The target was a bacterial bleomycin resistance protein.

Target sequence: MFESVAPIIAVRDLDAALARYRRLGFATRAYDGPERYGFADRDSVSLHLTEWAGHDPLSTAASVYLYVADADAVHASWRGAVEGRLDEPRDTPWGLREFAYVDPDGTLHRVGSPLSR

Starting binder sequence: GKKIVDLFTLVIKDDGTKTYYISAVLEDDDGNYSYPEKVVTIDDDDENEEEILILAIKEFKEALKKLQ

This is the structural model for those sequences.
Amino acid sequence: MFESVAPIIAVRDLDAALARYRRLGFATRAYDGPERYGFADRDSVSLHLTEWAGHDPLSTAASVYLYVADADAVHASWRGAVEGRLDEPRDTPWGLREFAYVDPDGTLHRVGSPLSR
Amino acid sequence: GKKIVDLFTLVIKDDGTKTYYISAVLEDDDGNYSYPEKVVTIDDDDENEEEILILAIKEFKEALKKLQ
């Protein structure tokens, strides 16, 4: 039985990344041991963070797609809360209202919800 | 060298165990992809489950560095 999948996102500074995911509304914690590893959880979504000193934000392809109930509400909660590029929500031809957020580590977060009236 | 395009875990639970598939997608200078993987199976009730997983991820990262 498939149990779960978790992206492992490379970050340059674990403490900064955990604080940023907390501001994005995730429950965060660092592994209680010597390895620089962290966890960010929100609802049924689980992300892992691994500190990687050689990580290049400009050459990463790291990305996640987050399906949410209300992309506009998520966008409003993220506006002004984090650094990086936060794009405005738009309606797409494939039936979703979505926006993109690229954080300082270069990770692309697409956030989408079903189109509604 | 090779660069890391993606890194993730997939967890499969079966009969009192969890199997972690720690997977990477690598791209070489020619644009060819490879898919190295490390597999670890841990008992559901192992109190050291997280430590075992994170050590496996650490070892996998060290192996990936040798490919870059």

All structures and effects on binding described here were computed, not measured.

## Variant 1: positions 7 and 10

The binder substitutions p.Leu7Ile and p.Leu10Gln ranked lower than the starting design. Both lay in the binder's first strand, where Leu7 had formed backbone hydrogen bonds with target Ile8 and rested against it, while Leu10 had only grazed target Ser4 and Val5. Isoleucine moved a branch closer to the backbone, and glutamine added polarity. The variant could not be placed reliably on the target, so its contacts were unknown.

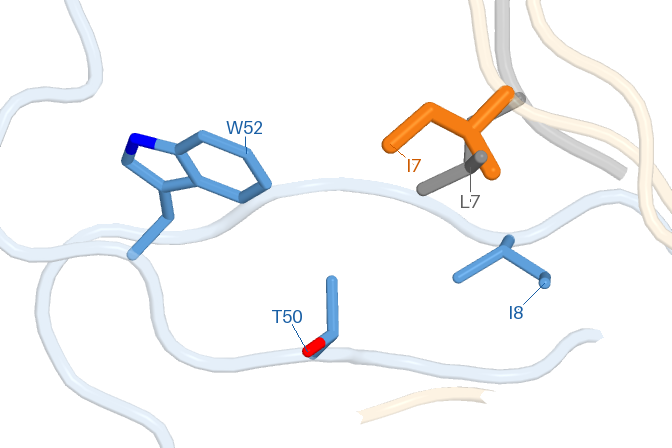
The p.Leu7Ile substitution near target Ile8, Thr50 and Trp52, overlaid on the earlier pose, with the old side chain gray, the new one orange and target residues blue. Only one of the repeated predictions is pictured each time, with dashes for its possible hydrogen bonds; the text follows the consensus of the predictions, so the two can differ.

## Variant 2: positions 13 and 53

With p.Lys13Glu and p.Leu53Ile, the binder was less likely to bind, by the model. Binder Lys13 had paired its backbone with target Met1 and lain against target Glu3, whereas Leu53, in the helix, had scarcely reached target His48. A negative charge beside Glu3 may have been unfavorable, but no dependable pose emerged to confirm this.

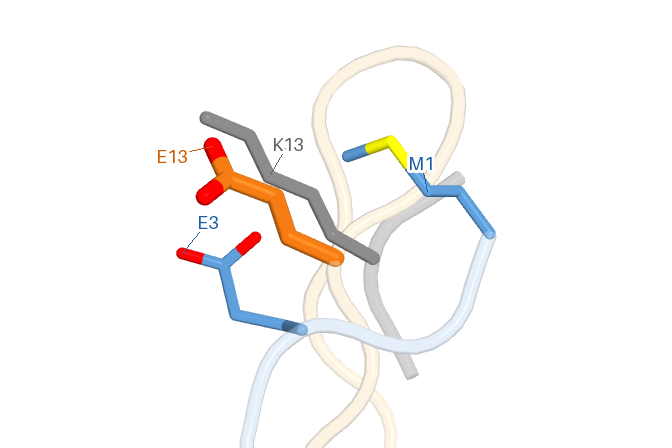
The p.Lys13Glu substitution beside target Met1 and Glu3, overlaid on the earlier pose.

## Variant 3: positions 5, 13 and 51

Combining p.Val5Ile, p.Lys13Asp and p.Glu51Gln lowered the ranking. Binder Val5 and Glu51 had been peripheral, the first brushing target Ala61 and Ala62 and the second target Tyr31. Aspartate replaced the better-connected Lys13 with a short acid, generally a poor strand former. The pose was uncertain, and the three effects could not be separated.

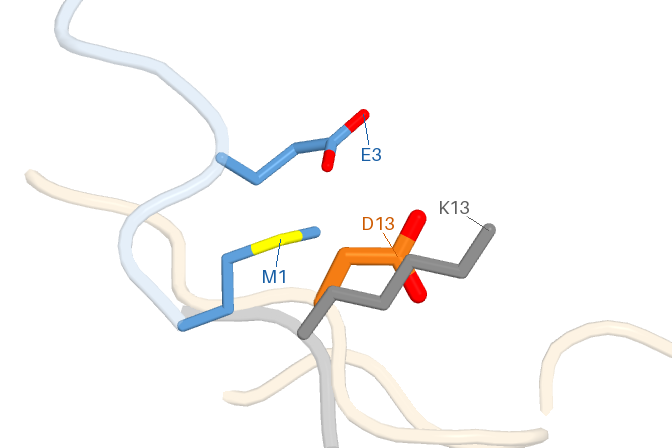
The p.Lys13Asp substitution with target Met1 and Glu3, superimposed on the earlier pose.

## Variant 4: positions 54 and 61

The pair p.Ile54Ser and p.Lys61Phe ranked below the starting design. On the binder's helix, Ile54 had nestled against target Tyr31, Glu35 and Tyr37. Binder Lys61 had hydrogen-bonded to target Thr50 and the backbone of target Glu51 while leaning on Trp52. Serine offered little nonpolar surface and phenylalanine no side-chain donor, so either could have contributed. No reliable complex was predicted.

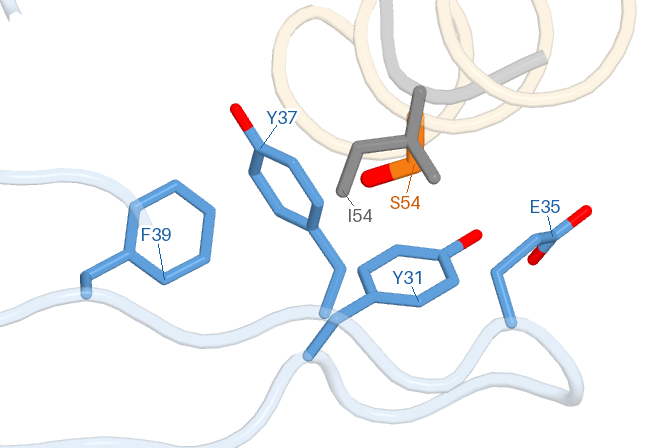
The p.Ile54Ser substitution among target Tyr31, Glu35, Tyr37 and Phe39.

## Variant 5: positions 9, 13 and 54

The model rated a variant carrying p.Thr9Ile, p.Lys13Arg and p.Ile54Lys less likely to bind. Binder Thr9 had joined its backbone to target Ala6 and touched target Ile8. Isoleucine kept its branched shape, and arginine kept the charge at position 13. Lysine at 54 was the sharpest chemical change, putting a long, charged chain where a compact one had met the target's tyrosines. Without a trustworthy pose, it was only a suspect.

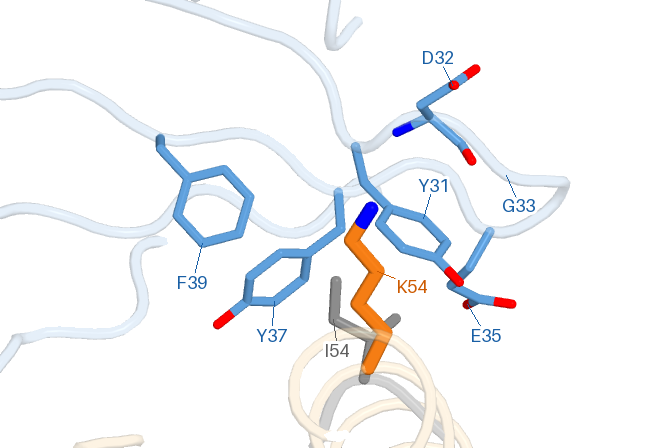
The p.Ile54Lys substitution near target Tyr31, Glu35, Tyr37 and Phe39, overlaid on the earlier pose.

## Variant 6: positions 9, 12 and 58

A lower ranking followed p.Thr9Val, p.Ile12Pro and p.Lys58Glu. Valine kept roughly the shape of binder Thr9, next to target Ile8. Proline, which lacks an amide hydrogen and tends to disrupt strands, replaced the Ile12 that had contacted target Phe2. Glutamate reversed the charge of binder Lys58, a neighbor of target Glu35. These last two changes were plausible liabilities, although the binding mode remained unresolved.

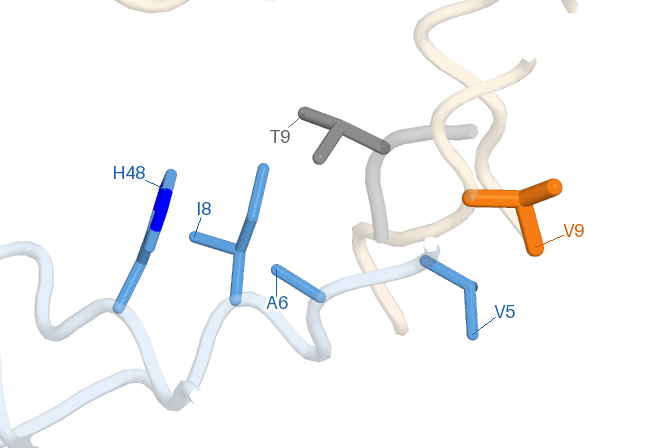
The p.Thr9Val substitution with target Val5, Ala6, Ile8 and His48, superimposed on the earlier pose.

## Variant 7: positions 10, 50 and 54

Together, p.Leu10Ala, p.Glu50Tyr and p.Ile54Leu made binding less likely, by the model. Binder Glu50 had formed a salt bridge with target Arg29 while lying against target Tyr31 and Phe39. Tyrosine could in principle meet those rings but lacked the charge for the bridge. Leucine altered the branching at 54, and alanine trimmed a marginal strand contact. The model settled on no convincing arrangement.

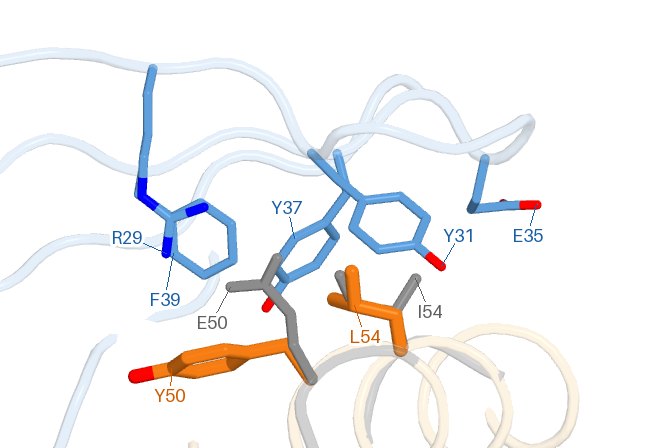
The p.Ile54Leu and p.Glu50Tyr substitutions near target Arg29, Tyr31, Tyr37 and Phe39, overlaid on the earlier pose.

## Variant 8: positions 11, 50 and 54

The variant with p.Val11Thr, p.Glu50Phe and p.Ile54Tyr ranked lower. Binder Val11 had made backbone hydrogen bonds with target Glu3 and Ser4, which threonine could in principle retain. The helix, meanwhile, lost its acidic partner for target Arg29 and gained rings on neighboring turns. These may have crowded the target's aromatic surface, though the pose was too uncertain to tell.

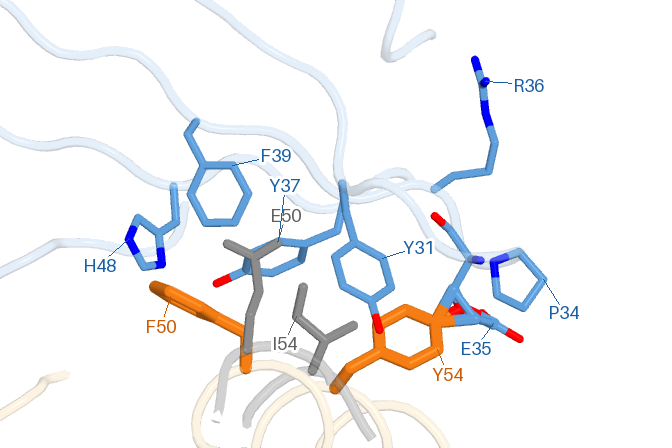
The p.Ile54Tyr and p.Glu50Phe substitutions with target Tyr31, Glu35, Tyr37, Phe39 and His48.

## Variant 9: positions 9, 11 and 54

Introducing p.Thr9Ser, p.Val11His and p.Ile54Phe left the binder less likely to bind, by the model. Binder Thr9 and Val11, both paired with the target's first strand, lost the branching at the beta carbon that favors an extended backbone. Phenylalanine added bulk where Ile54 had met target Tyr31 and Tyr37. Either strand or helix could have suffered, and no secure pose distinguished between them.

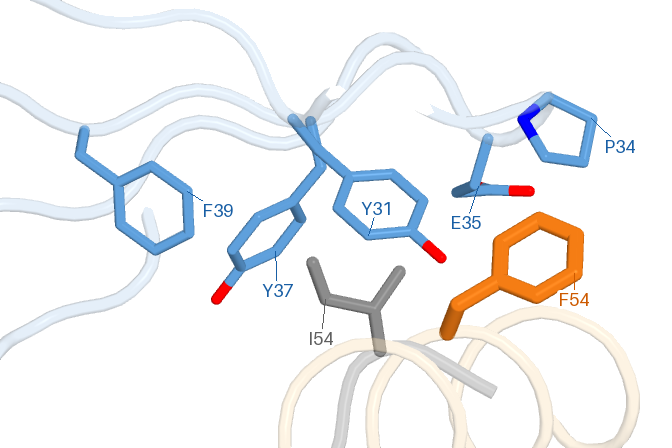
The p.Ile54Phe substitution beside target Tyr31, Pro34, Glu35, Tyr37 and Phe39.

## Variant 10: positions 13, 50 and 68

The set p.Lys13Pro, p.Glu50Gln and p.Gln68Val fell below the starting design in rank. Proline restricted the backbone where binder Lys13 had paired with target Met1. Glutamine preserved the size of binder Glu50 but not its charge opposite target Arg29. The binder's terminal Gln68 had only skimmed target Trp52, making it a less obvious cause. The variant's placement was unreliable.

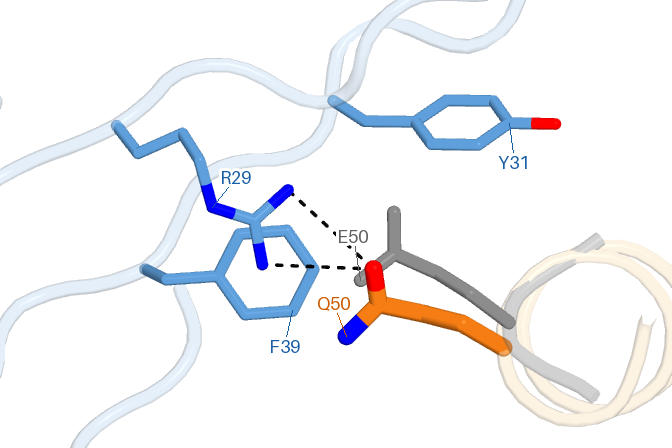
The p.Glu50Gln substitution facing target Arg29, Tyr31 and Phe39.

## Variant 11: positions 10 and 50

By the model, p.Leu10Tyr with p.Glu50Thr was less likely to bind. Tyrosine enlarged a binder side chain that had hardly touched target Ser4 and Val5. Threonine was shorter than Glu50 and neutral, so it could not reproduce the salt bridge with target Arg29. That loss was a reasonable explanation, but it was not tested alone, and no credible pose was obtained.

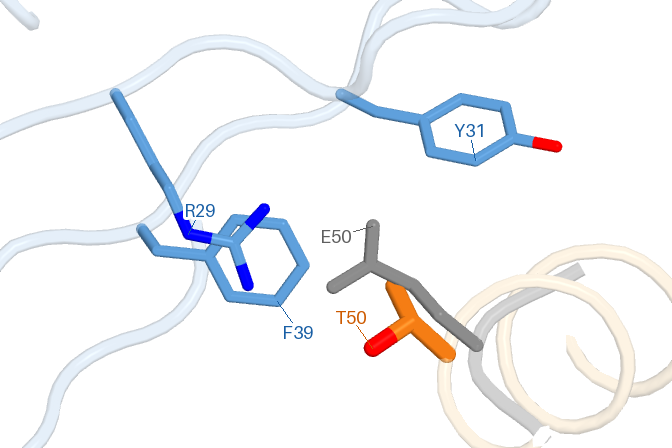
The p.Glu50Thr substitution near target Arg29, Tyr31 and Phe39.

## Variant 12: positions 9 and 54

The substitutions p.Thr9Val and p.Ile54Val ranked far higher than the starting design. Binder Val9 kept the backbone pairing with target Ala6 and the contact with Ile8, while Val54 still sat against target Tyr31, Glu35 and Tyr37. The unchanged partners did not explain the gain. A methyl in place of a hydroxyl may have suited nonpolar Ile8, and the smaller residue at 54 may have let the helix seat better.

Since p.Thr9Val had also appeared in the lower-ranked variant 6, its companions evidently mattered. Both valines were carried forward in what became the best design so far.

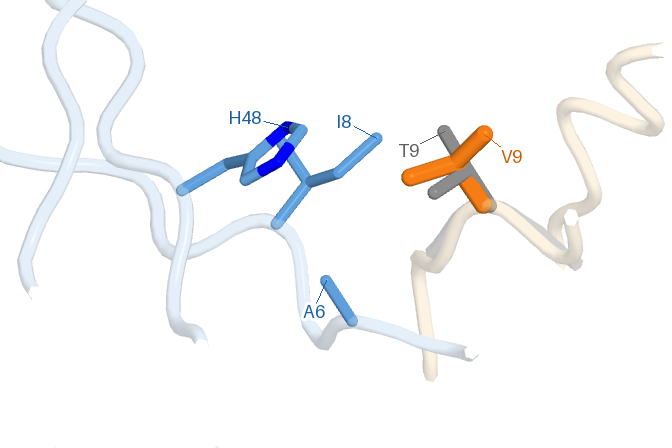
The p.Thr9Val substitution beside target Ala6, Ile8 and His48.

## Variant 13: positions 7, 57 and 65

Adding p.Leu7Val, p.Ile57Met and p.Lys65Ser produced a variant that ranked far lower than the best design so far. Binder Leu7 had lain against target Ile8, Ile57 against target Tyr37, and Lys65 against target Trp52. Valine and serine shortened their side chains, and methionine was more flexible than isoleucine. Packing may have loosened at several places, but the complex could not be modelled with confidence.

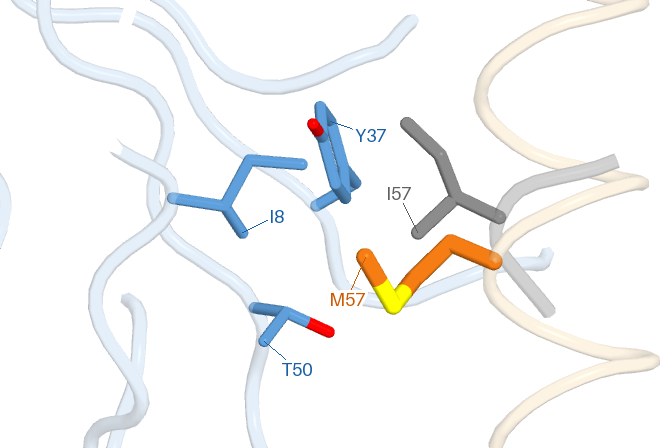
The p.Ile57Met substitution among target Ile8, Tyr37 and Thr50.

## Variant 14: positions 11, 57 and 61

With p.Val11Asn, p.Ile57Trp and p.Lys61Phe, the ranking dropped. Binder Asn11 retained the backbone bonds to target Glu3 and Ser4. Trp57 reached beyond target Tyr37 to Ile8 and Thr50, hydrogen-bonding to the latter.

In the best design so far, however, binder Lys61 had formed a salt bridge with target Glu35 as well as hydrogen bonds to target Thr50 and Glu51. Phe61 kept only the contact with target Trp52, and binder Ile4 lost its own contact with that ring. The tryptophan's additions apparently did not offset these losses.

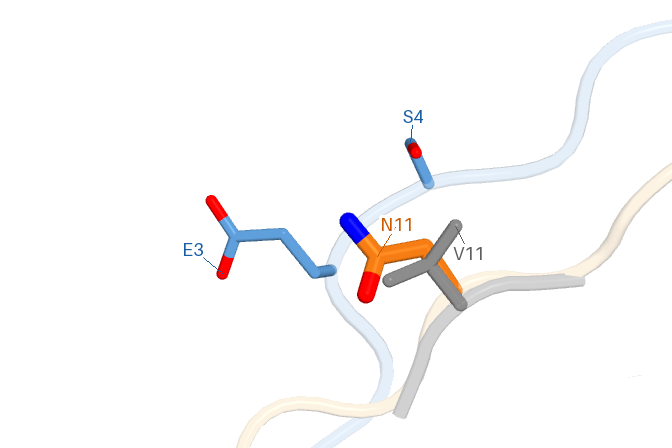
The p.Val11Asn substitution next to target Glu3 and Ser4.

## Variant 15: positions 11 and 50

The model judged p.Val11Ile with p.Glu50Arg far less likely to bind. Binder Ile11 preserved valine's contacts with target Glu3 and Ser4. Arg50 still lay against target Tyr31 and Phe39, and binder Glu51 gained contact with Tyr31, but the salt bridge to target Arg29 gave way to two positive charges close together. Repulsion was the likeliest cause, consistent with the lower ranks of earlier variants lacking Glu50.

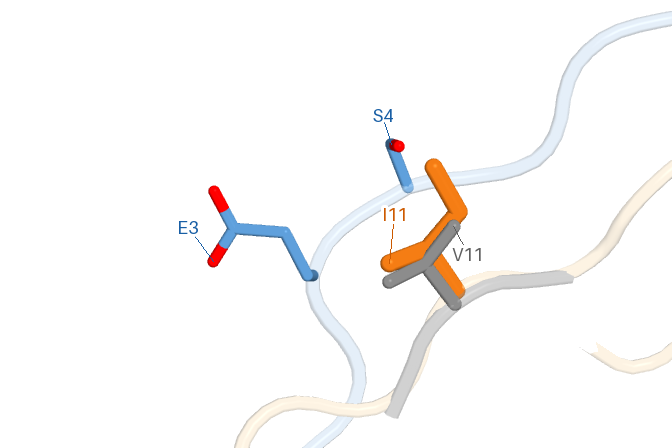
The p.Val11Ile substitution next to target Glu3 and Ser4.

## Variant 16: positions 4, 7 and 50

A variant bearing p.Ile4Lys, p.Leu7Ile and p.Glu50Thr ranked far below the best design so far. Lysine replaced the binder's nonpolar contact with target Trp52, isoleucine reshaped the side chain facing target Ile8, and threonine removed the charge opposite target Arg29. No dependable pose was found, leaving the share of each substitution unknown.

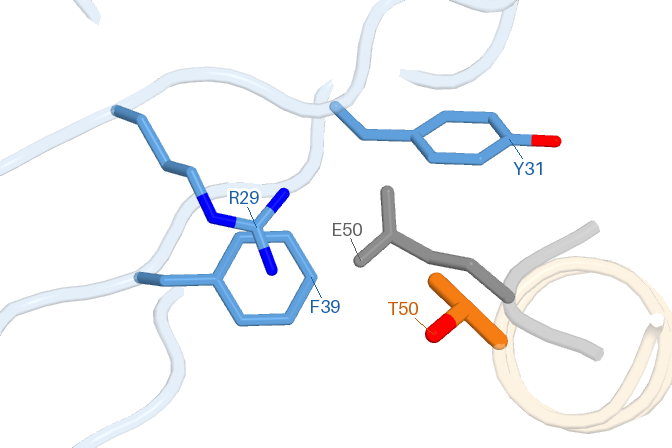
The p.Glu50Thr substitution with target Arg29, Tyr31 and Phe39.

## Variant 17: positions 51 and 61

The pair p.Glu51Asn and p.Lys61Arg was less likely to bind, by the model. Binder Asn51 touched and hydrogen-bonded to target Tyr31, which glutamate had only grazed, and binder Ile57 gained contact with target Ile8. Arg61 maintained lysine's salt bridge, hydrogen bonds and contact with target Trp52, though it no longer packed against target Thr50. The contacts gave no clear reason for the decline.

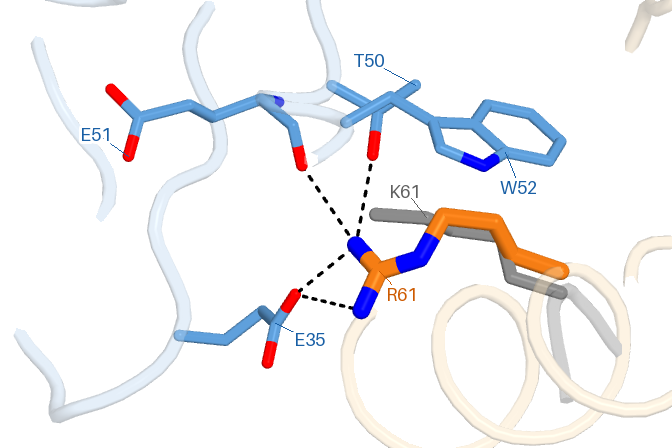
The p.Lys61Arg substitution among target Glu35, Thr50, Glu51 and Trp52.

## Variant 18: positions 5, 13 and 22

The ranking fell sharply with p.Val5Met, p.Lys13Glu and p.Ile22Met. Binder Val5 had been at the fringe of target Ala61, and Ile22, in the second strand, at the fringe of target Ile8. Glutamate again put an acid where Lys13 had rested against target Met1 and Glu3. Charge repulsion was possible, as was destabilization of the binder's strands by the methionines, but the pose was indeterminate.

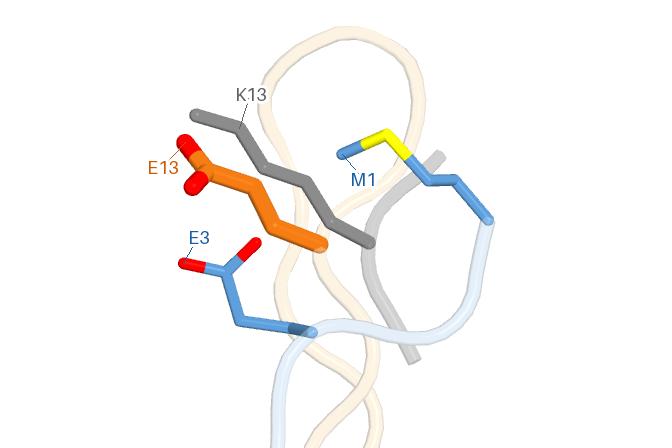
The p.Lys13Glu substitution near target Met1 and Glu3, superimposed on the earlier pose.

## Variant 19: positions 8, 11 and 12

The combination of p.Phe8Trp, p.Val11Thr and p.Ile12Glu ranked higher than the best design so far. Binder Trp8 settled against target Val5, where phenylalanine had only skimmed Val5 through Ile8. Thr11 kept the backbone bonds with target Glu3 and Ser4, and Glu12 still touched target Phe2. Elsewhere, binder Leu10 reached target Phe2, Asp14 hydrogen-bonded to the backbone of target Met1, and Ile57 met target Ile8. A closer fit along the strand may have explained the gain, though no substitution could be credited alone. All three were retained.

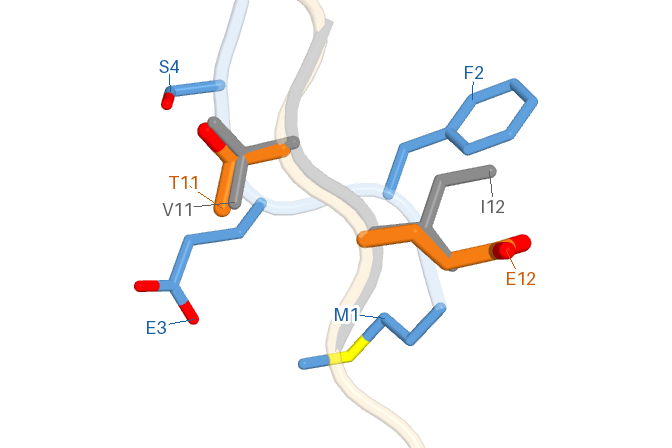
The p.Val11Thr and p.Ile12Glu substitutions alongside target Met1, Phe2, Glu3 and Ser4.

## The final design and the target's preferences

Variant 19 was the best design overall. It carried p.Phe8Trp, p.Thr9Val, p.Val11Thr, p.Ile12Glu and p.Ile54Val, ranked far higher than the starting design, and had a confidently predicted interface.

Final binder sequence: GKKIVDLWVLTEKDDGTKTYYISAVLEDDDGNYSYPEKVVTIDDDDENEEEILVLAIKEFKEALKKLQ

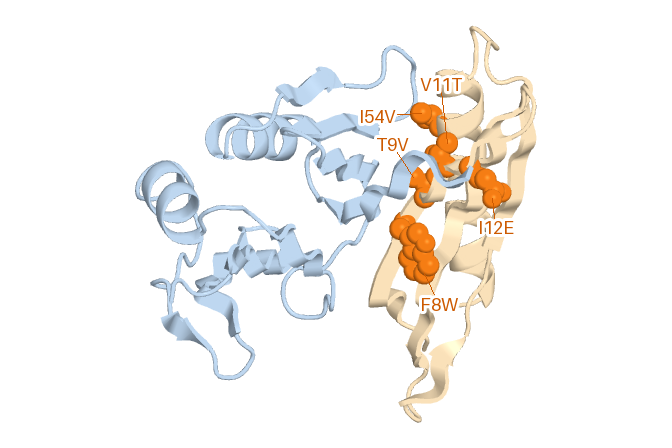
The final complex, with the target pale blue, the binder pale orange and the side chains that differ from the start as orange spheres.

The predictions favored a binder strand paired with the target's first strand through the backbones of binder residues 7, 9, 11 and 13. The preferred side chains were nonpolar Leu7 and Val9 against target Ile8, a large ring at 8 against target Val5, and Leu10 against target Phe2 and Val5. Threonine at 11 and glutamate at 12 were accommodated, and Lys13 ended in a salt bridge with target Glu3.

On the binder's helix, the predictions favored Glu50 opposite target Arg29, a compact valine at 54 against target Tyr31 and Tyr37, and Ile57 against target Ile8 and Tyr37. They also favored keeping Lys58 beside target Glu35, and Lys61 as a partner for target Glu35, Thr50, Glu51 and Trp52, with binder Ile4 also resting on that tryptophan.

Because substitutions always came in groups, the warnings were inferences. The predictions weighed against proline in the pairing strand, replacement of Lys13, aromatic or polar residues at 54, phenylalanine at 61 and, most consistently, loss or reversal of the negative charge at binder position 50.